Side-chain changes in an antibody Fv modelled against a Herbaspirillum chemotaxis protein

The surface covered by the antibody was a mostly helical face of a Herbaspirillum chemotaxis protein, where glutamates lay among small alanines, with an arginine and a short loop at one end. All structures and changes in binding described here came from computation, and none was measured in an experiment.

Target sequence, possibly a single domain: MNLADAITKHAGWKVKLRTAIRRKAPVDAASIAQDNCCELGQWLHGEGRISYGSKPEFEAVVECHKQFHVEAGKVAALINAGQFDEAEKSLGSDGAYNAASNAVCTEILHLRQAVG

Starting Fv: VH: DVQLQESGPSLVKPSQTLSLTCSVTGDSITSYDWSWIRKFPGNRLEYMGFVDLKGKAYYNPSLKSRISITRDTSKNQYYLDLNSVTTEDTATYYCANPQTGYWGQGTLVTVSA VL: DIVLTQSPATLSVTPGNSVSLSCRASQSIRNALHWYQQKSHESPRLLIKYNFISVSGIPSRFSGSGSGTDFTLSINSVETEDFGMYFCQQRRTLVFTFGGGTKLEIK

In silico complex, binder last:
């Protein structure tokens, strides 16, 4: 698993959601809310857990990644409900989405450093 | 819902081994890490160690010469053995699941002659 | 060995008012702080994990803030059921140490 790529992909979700808002395009909110549909999520629940599951750094990524998908799913649900102004506010710098996005990226970086 | 229940003796003599069982219901013990934590008189909490989903144990270094944490997946139970106890080991012992934050009810173990 | 220092040791509050409980780590733990509540004769109950993640079923009046070494548990509009002991725990590295606790009591 390339953890640097995982950081980049998860950091880029804000742009993807804003694009959907701008285009007024529906998104797959159910998949976005799930922590097991992305490459990182599959690794966390499979090979990553086997290799690193006992490390506190791994547990931190699992929990923060789950919370990131919860927040991303909330934004996706707003987009699908046509609440585009509210979805944009939810992506704001003071919002729960931004806190969860920063946390998961920080913890992925820490895991990468711990596993070398 | 995951439920944890401690069982074992409430009184242990100094120099003996304290042995406790945590019975887990509602999920398989192979799905999570499982911890032992104790609370001393005076409200001080001490993390003792855990057994991971592969069955490997990790211990607080202050206890590592005396502690053993094991499991039996067929009984869905995990265990604490603390050797050579003294009166300073008198505490309420909890089993806990760190991922869900569920704790057992706790069992008071008194170490006394 | 990461030491967690909780303050104050005791906090008296009238129900309906808001309070903040402090936990300070001896070195950076980034976000790896859990908050527990323990009422008399009960087991600890996890309130907040990783500083900002609310546990399912916990009232929204509980929230965590801070990072690095300085952390706060906020209780907005304290209810009578909230009185008891509050502990922080770091999860950055084994040993997963606990703070000494703050007793929240009625004023």
């Amino acid at each position: 698993m390339n953890l640097a790529d995982a950081i980049t992909k998860h950091a880029g979700w804000k742009v993807k959601l804003r694009t959907a808002i701008r285009r007024k395009a529906p998104v797959d909110a159910a998949s976005i809310a799930q922590d097991n549909c992305c490459e990182l999520g599959q690794w966390l629940h499979g090979e990553g857990r086997i290799s690193y599951g006992s490390k506190p750094e791994f547990e931190a990524v699992v929990e923060c990644h789950k919370q990131f998908h919860v927040e991303a799913g909330k934004v996706a649900a707003l987009i699908n409900a046509g609440q585009f102004d509210e979805a944009e506010k939810s992506l704001g710098s003071d919002g729960a989405y931004n806190a969860a996005s920063n946390a998961v990226c920080t913890e992925i970086l820490h895991l990468r450093q711990a596993v070398g | 819902d995951v439920q944890l229940q401690e069982s074992g003796p409430s009184l242990v003599k100094p120099s003996q081994t304290l042995s406790l069982t945590c019975s887990v219901t509602g999920d398989s013990i192979t799905s999570y890490d499982w911890s032992w934590i104790r609370k001393f008189p005076g409200n001080r909490l001490e993390y003792m160690g855990f057994v991971d989903l592969k069955g490997k144990a990790y211990y607080n270094p202050s206890l590592k010469s005396r502690i053993s944490i094991t499991r039996d997946t067929s009984k869905n139970q995990y265990y604490l053995d603390l050797n050579s106890v003294t009166t300073e080991d008198t505490a309420t012992y909890y089993c806990a699941n760190p991922q869900t934050g569920y704790w057992g009810q706790g069992t008071l173990v008194t170490v006394s002659a | 060995d990461i030491v967690l220092t909780q303050s104050p040791a005791t906090l008296s509050v009238t129900p309906g008012n808001s309070v903040s409980l402090s936990c300070r780590a001896s070195q950076s733990i980034r976000n790896a702080l859990h908050w527990y509540q323990q009422k008399s004769h009960e087991s600890p109950r996890l309130l907040i994990k990783y500083n900002f993640i609310s546990v399912s079923g916990i009232p929204s009046r509980f929230s965590g803030s801070g990072s690095g070494t300085d952390f706060t548990l906020s209780i907005n509009s304290v209810e009578t059921e909230d009185f008891g002991m509050y502990f922080c725990q770091q999860r950055r590295t084994l040993v997963f140490t606990f703070g000494g606790g703050t007793k929240l009591e009625i004023k």

Residues were numbered sequentially along each chain, without an antibody numbering scheme. At the start, the heavy chain met target Ile50 and Ser54, while the light chain spanned the helices from Pro56 to His110. Each trial was built on and compared with the working design, the best one up to that point.

Trial 1, heavy-chain D52L/P98D, greatly reduced predicted binding. Asp52 in CDR-H2 had rested against target Ser54, and Pro98 in CDR-H3 had grazed target Glu59. The variant could not be placed reliably. Losing a polar neighbour for the serine or bringing an acid near the glutamate could each have been responsible.

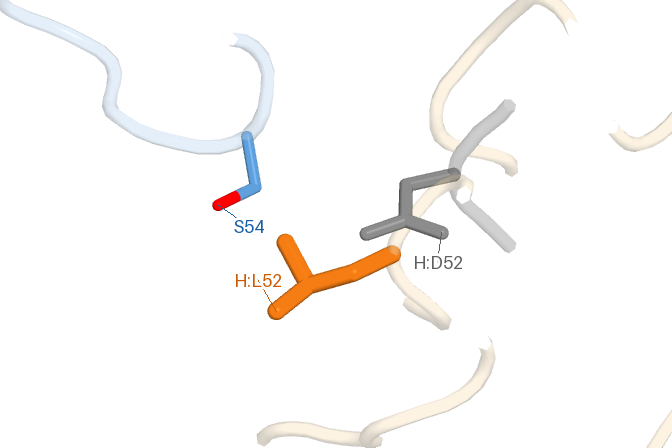
Heavy-chain D52L near target Ser54, with the old side chain in gray, the new one in orange and target residues in blue. Dashes in these pictures mark polar contacts in a single prediction; the discussion ignores those that don't recur across predictions.

In trial 2, heavy-chain Q99G lowered predicted binding sharply. Gln99 in CDR-H3 had made only marginal contact with target Arg49, Glu59 and Glu63, yet the glycine variant had no dependable binding position. Glycine may have loosened the loop or left a gap.

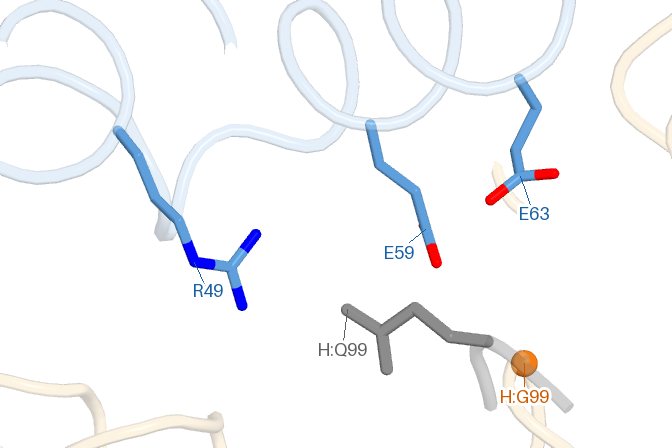
Heavy-chain Q99G with target Arg49, Glu59 and Glu63.

Heavy-chain L53Y, in trial 3, also caused a large reduction in predicted binding. Leu53 in CDR-H2 had just reached target Arg49, and with tyrosine the arrangement of the complex became uncertain. The rigid ring was possibly too bulky there.

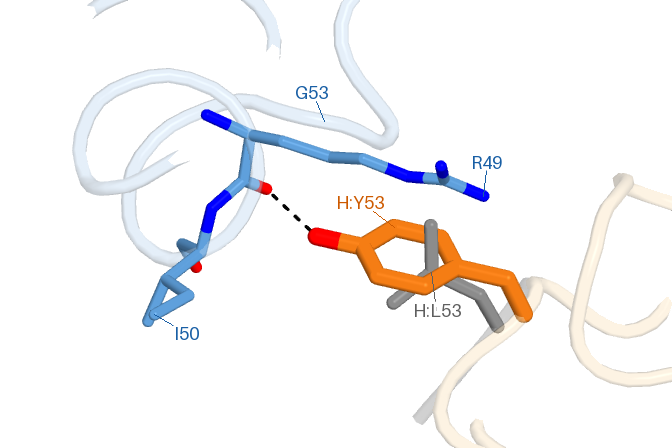
Heavy-chain L53Y with target Arg49, Ile50 and Gly53.

Trial 4, light-chain N31R, greatly improved predicted binding. Asn31 in CDR-L1 had scarcely reached target Ala103 and Glu107, whereas arginine lay against both and formed a salt bridge with the glutamate. Neighbouring light-chain Arg30 lost its own bridge to Glu107, so the benefit probably came from combining charge pairing with closer packing. This variant became the working design.

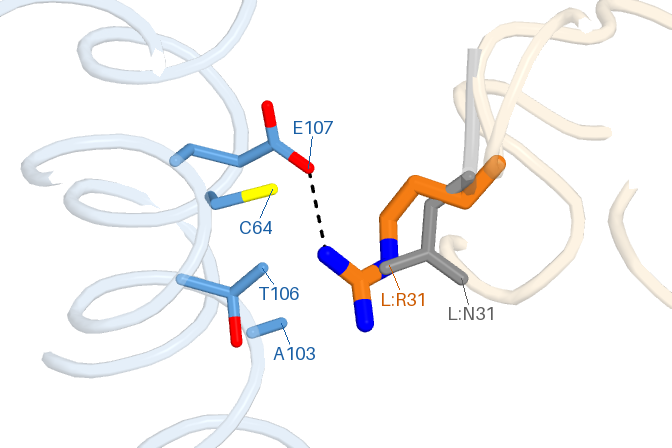
Light-chain N31R with target Cys64, Ala103, Thr106 and Glu107.

In trial 5, heavy-chain Y32N/L53R reduced predicted binding. Tyr32 in CDR-H1 had brushed target Arg49, but asparagine made no lasting contact. Leu53 had by now settled against Arg49, and its replacement kept that contact while setting two positive charges side by side. Heavy-chain Ser31 also lost a backbone hydrogen bond to Arg49. Repulsion was a plausible cause, although the changes were not separated.

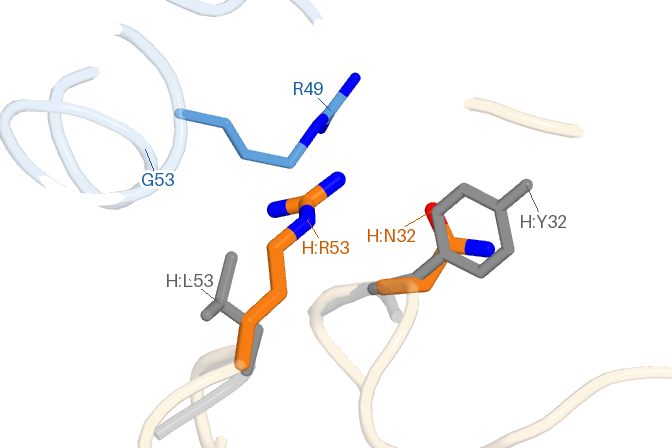
Heavy-chain Y32N/L53R with target Arg49 and Gly53.

Predicted binding fell steeply with light-chain I53N in trial 6. Ile53 in CDR-L2 had lain against target Glu63 and Gln67, and the asparagine variant found no well-defined fit. Both target residues have hydrocarbon stems beneath their polar tips, which isoleucine presumably covered better.

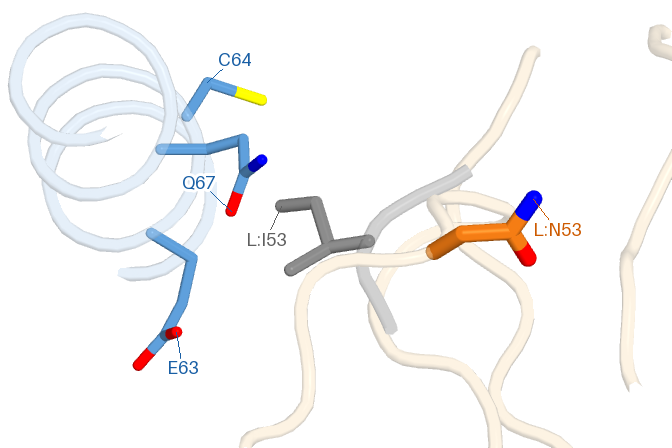
Light-chain I53N laid onto the earlier design's pose, with target Glu63, Cys64 and Gln67.

Trial 7 repeated heavy-chain Q99G, now alongside light-chain Arg31, and predicted binding was again greatly reduced. The glutamine had only skimmed target Arg49 and Glu63, but without it the placement was once more unreliable. This suggested a role in shaping CDR-H3 that its contacts did not reveal.

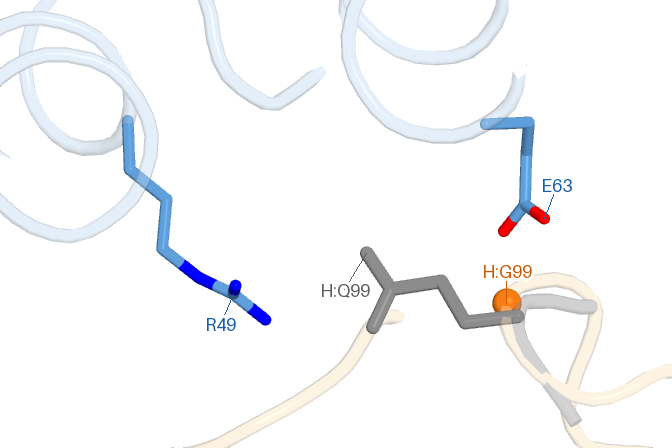
Heavy-chain Q99G laid onto the earlier design's pose, with target Arg49 and Glu63.

Light-chain R30T, in trial 8, strongly reduced predicted binding. Arg30 had both leaned on target His110 and hydrogen-bonded to it, and threonine kept the contact without the bond. Light-chain Arg92 came against His110, but light-chain Tyr50 lost its hydrogen bond and packing with target Glu59, and light-chain Phe52 left target Cys64. The long arginine therefore seemed to help seat the whole light chain.

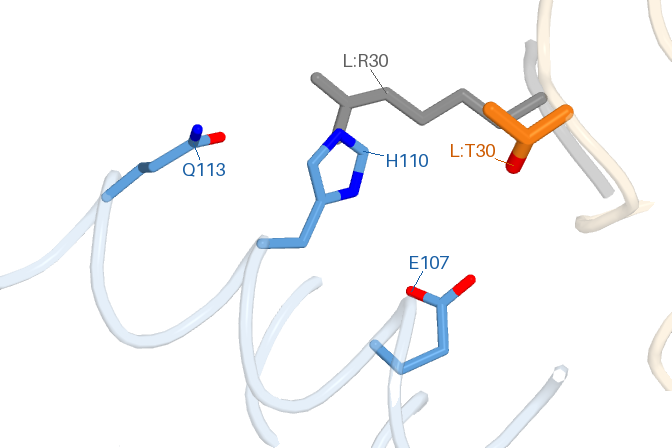
Light-chain R30T with target Glu107, His110 and Gln113.

Trial 9 combined heavy-chain S31T with light-chain R92N and improved predicted binding. Ser31 in CDR-H1 had made a backbone hydrogen bond to target Arg49, which threonine only grazed. At position 92 in CDR-L3, arginine and asparagine alike lay at the fringe of target Pro56. These contacts did not explain the gain. Both changes entered the working design.

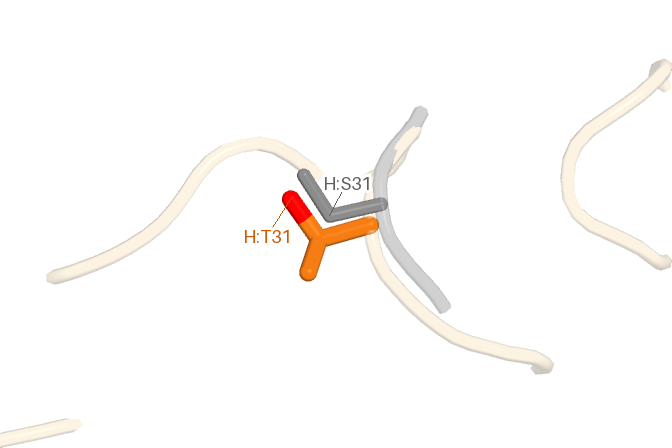
Heavy-chain S31T, with no target residue close enough to be drawn.

In trial 10, heavy-chain Y32R/D33S greatly reduced predicted binding. Tyr32 had been in slight contact with target Arg49, and Asp33 with target Gly53 and Ser54. No trustworthy complex emerged. Adding a positive charge while removing a negative one may have made CDR-H1 a poorer neighbour for Arg49.

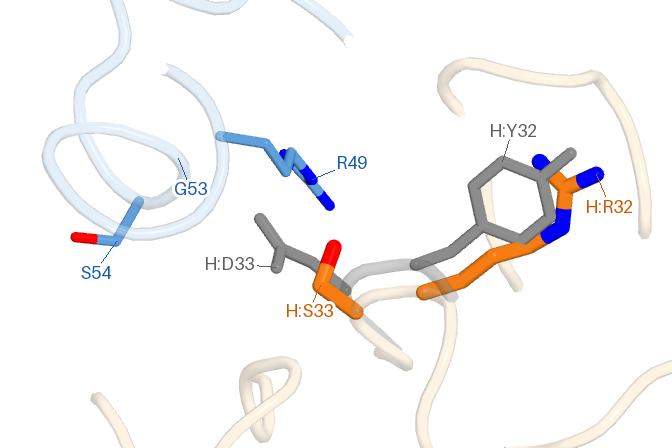
Heavy-chain Y32R/D33S laid onto the earlier design's pose, with target Arg49, Gly53 and Ser54.

A large drop in predicted binding followed light-chain Y50F/I53R in trial 11. Tyr50 in CDR-L2 had hydrogen-bonded to target Glu59 while covering Ala60 and Glu63, and Ile53 had lain against target Glu63 and Gln67. The variant's position was uncertain. Phenylalanine lacked the bonding hydroxyl and arginine lacked the compact branched shape, and either loss could have outweighed an added charge near Glu63.

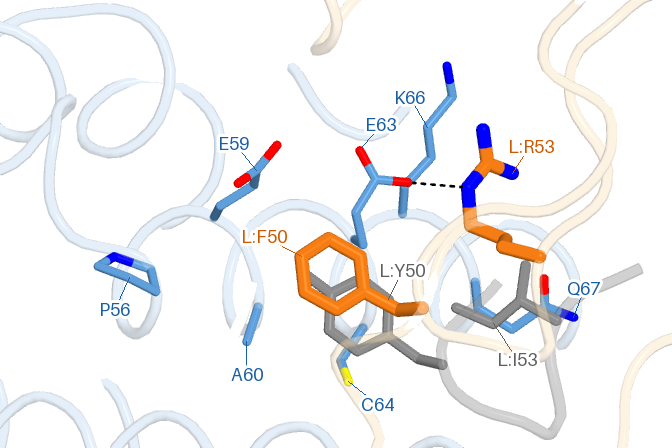
Light-chain Y50F/I53R with target residues including Glu59, Ala60, Glu63 and Gln67.

Trial 12, light-chain K49R, reduced predicted binding by a wide margin. This framework lysine had pressed against target Glu63 and formed a salt bridge with it. Arginine preserved the bridge but lost the packing. Charge alone was apparently insufficient, and the broader guanidinium group may have fitted poorly.

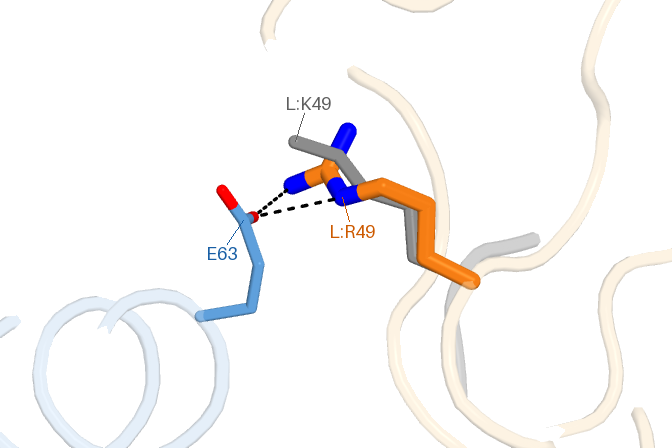
Light-chain K49R with target Glu63.

With light-chain R30S/F52L in trial 13, predicted binding was greatly reduced. Arg30 had regained its salt bridge to target Glu107 in the working design and still engaged His110. Phe52 in CDR-L2 had covered target Cys64, Gln67, Ala100 and Ala103. The variant could not be positioned with confidence. Serine was probably too short for arginine's partners, and leucine may have underfilled the patch, but neither was tried alone.

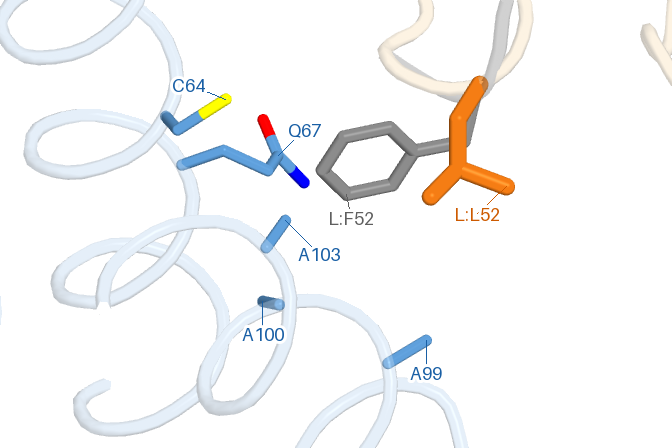
Light-chain F52L laid onto the earlier design's pose, with target Cys64, Gln67, Ala99, Ala100 and Ala103.

In trial 14, light-chain Y50Q/F52L likewise cut predicted binding severely. It removed the tyrosine ring over target Ala60 and Glu63 together with the phenylalanine ring over target Cys64, Gln67, Ala100 and Ala103, and no reliable fit remained. Glutamine could in principle still have bonded to target Glu59, so the loss of broad aromatic surfaces was a likely explanation.

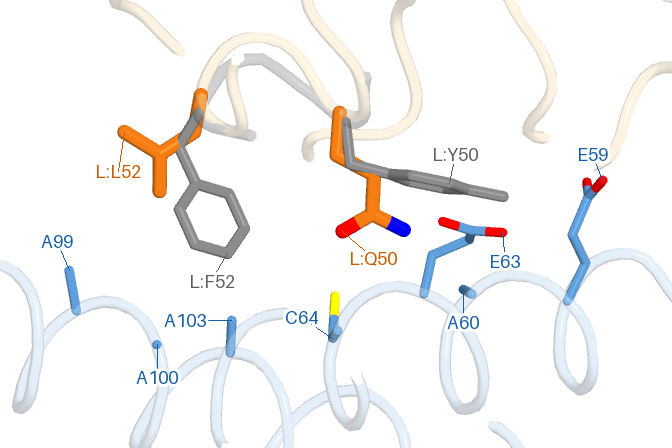
Light-chain Y50Q/F52L laid onto the earlier design's pose, with target residues including Glu59, Ala60, Glu63, Cys64, Ala100 and Ala103.

Trial 15, heavy-chain T31S, left predicted binding essentially unchanged. Serine restored the backbone hydrogen bond to target Arg49, which threonine had only brushed, to no evident benefit. Because this undid half of trial 9, it pointed to light-chain R92N as the source of that gain. The working design kept Thr31.

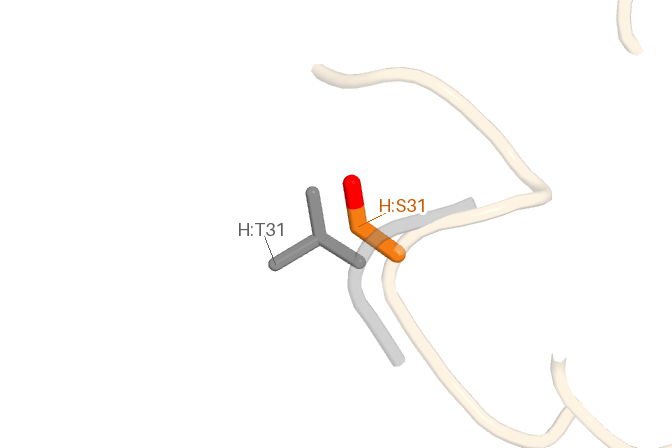
Heavy-chain T31S, with no target residue near enough to be shown.

Light-chain I53L/R91Y, in trial 16, greatly reduced predicted binding. Ile53 had rested on target Glu63 and Gln67, and Arg91 in CDR-L3 had formed a salt bridge with target Glu59. The variant's placement was doubtful. Tyrosine could not supply that charge pair, though leucine's different branching may also have mattered.

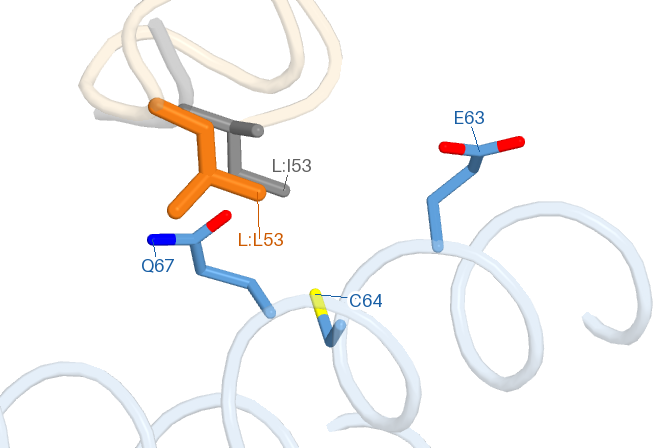
Light-chain I53L laid onto the earlier design's pose, with target Glu63, Cys64 and Gln67.

In trial 17, light-chain Y50W reduced predicted binding. Tryptophan covered target Glu59, Ala60 and Glu63 but lacked tyrosine's hydrogen bond to Glu59. Elsewhere, heavy-chain Asp52 replaced heavy-chain Tyr58 as a hydrogen-bond partner of target Ser54, and light-chain Arg31 bonded to target Thr106. A larger ring thus did not appear to compensate for the missing hydroxyl.

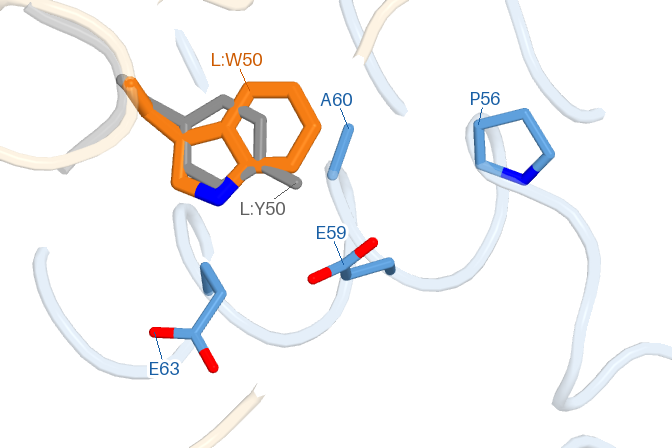
Light-chain Y50W with target Pro56, Glu59, Ala60 and Glu63.

Trial 18, heavy-chain P98R/Q99R, improved predicted binding. Both original residues had made only glancing contacts. Arg98 now hydrogen-bonded to the backbone of target Ser54, and Arg99 formed a salt bridge with target Glu63, despite lying near the like charge of target Arg49. Heavy-chain Asp33 gained a hydrogen bond to Ser54 and heavy-chain Phe50 came against it, while heavy-chain Tyr58 left Ser54 and light-chain Phe96 left target Pro56. The new interactions presumably outweighed the losses, but neither arginine could be credited alone. Both were retained.

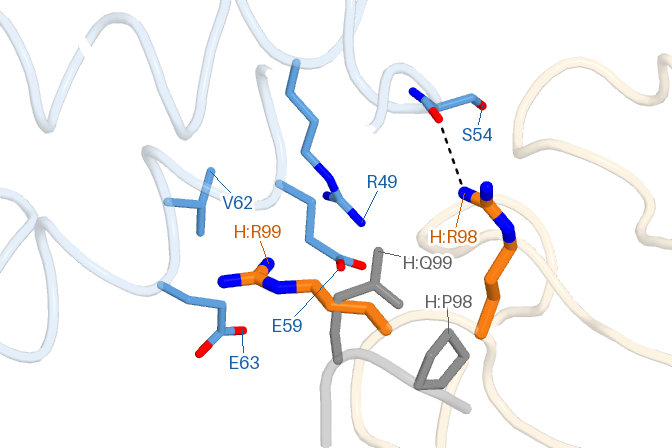
Heavy-chain P98R/Q99R with target Arg49, Ser54, Glu59, Val62 and Glu63.

The best design overall carried heavy-chain S31T/P98R/Q99R and light-chain N31R/R92N. Its predicted binding was greatly improved over the start, and its interface was modelled with confidence.

Final Fv: VH: DVQLQESGPSLVKPSQTLSLTCSVTGDSITTYDWSWIRKFPGNRLEYMGFVDLKGKAYYNPSLKSRISITRDTSKNQYYLDLNSVTTEDTATYYCANRRTGYWGQGTLVTVSA VL: DIVLTQSPATLSVTPGNSVSLSCRASQSIRRALHWYQQKSHESPRLLIKYNFISVSGIPSRFSGSGSGTDFTLSINSVETEDFGMYFCQQRNTLVFTFGGGTKLEIK

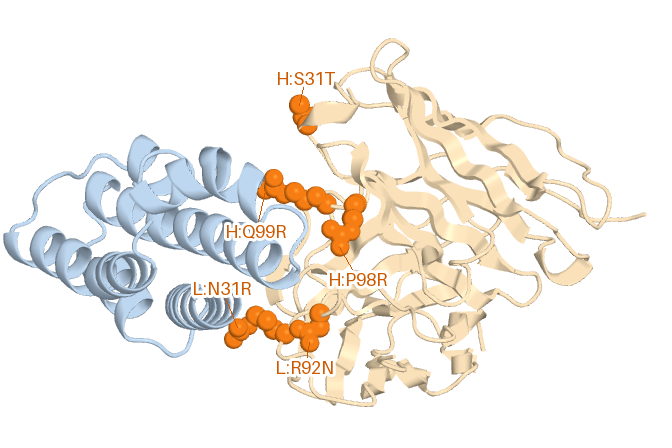
The whole final complex, with the target in pale blue, the binder in pale orange and side chains that differ from the start as orange spheres.

Overall, the predictions favored positive side chains directed at the target's glutamates: light-chain Arg30 and Arg31 at Glu107, light-chain Arg91 at Glu59, and light-chain Lys49 and heavy-chain Arg99 at Glu63. Shape counted too, with lysine preferred at light-chain 49 and arginine at light-chain 30, where it also bonded to target His110. In CDR-L2 they favored tyrosine at 50 for packing and bonding to target Glu59, and isoleucine at 53 against target Glu63 and Gln67. Phe52 covered the target's Cys64 and alanine patch, although it was only replaced in paired changes. On the heavy chain, the favored design offered hydrogen bonds to target Ser54 from Asp33 and Arg98, and to the Ile50 backbone from Lys54, which was never varied. The predictions argued against glycine at heavy-chain 99, tyrosine at heavy-chain 53, short replacements for light-chain Arg30 and loss of the CDR-L2 rings. More tentatively, they disfavored extra positive charge beside target Arg49 unless it also reached an acidic partner.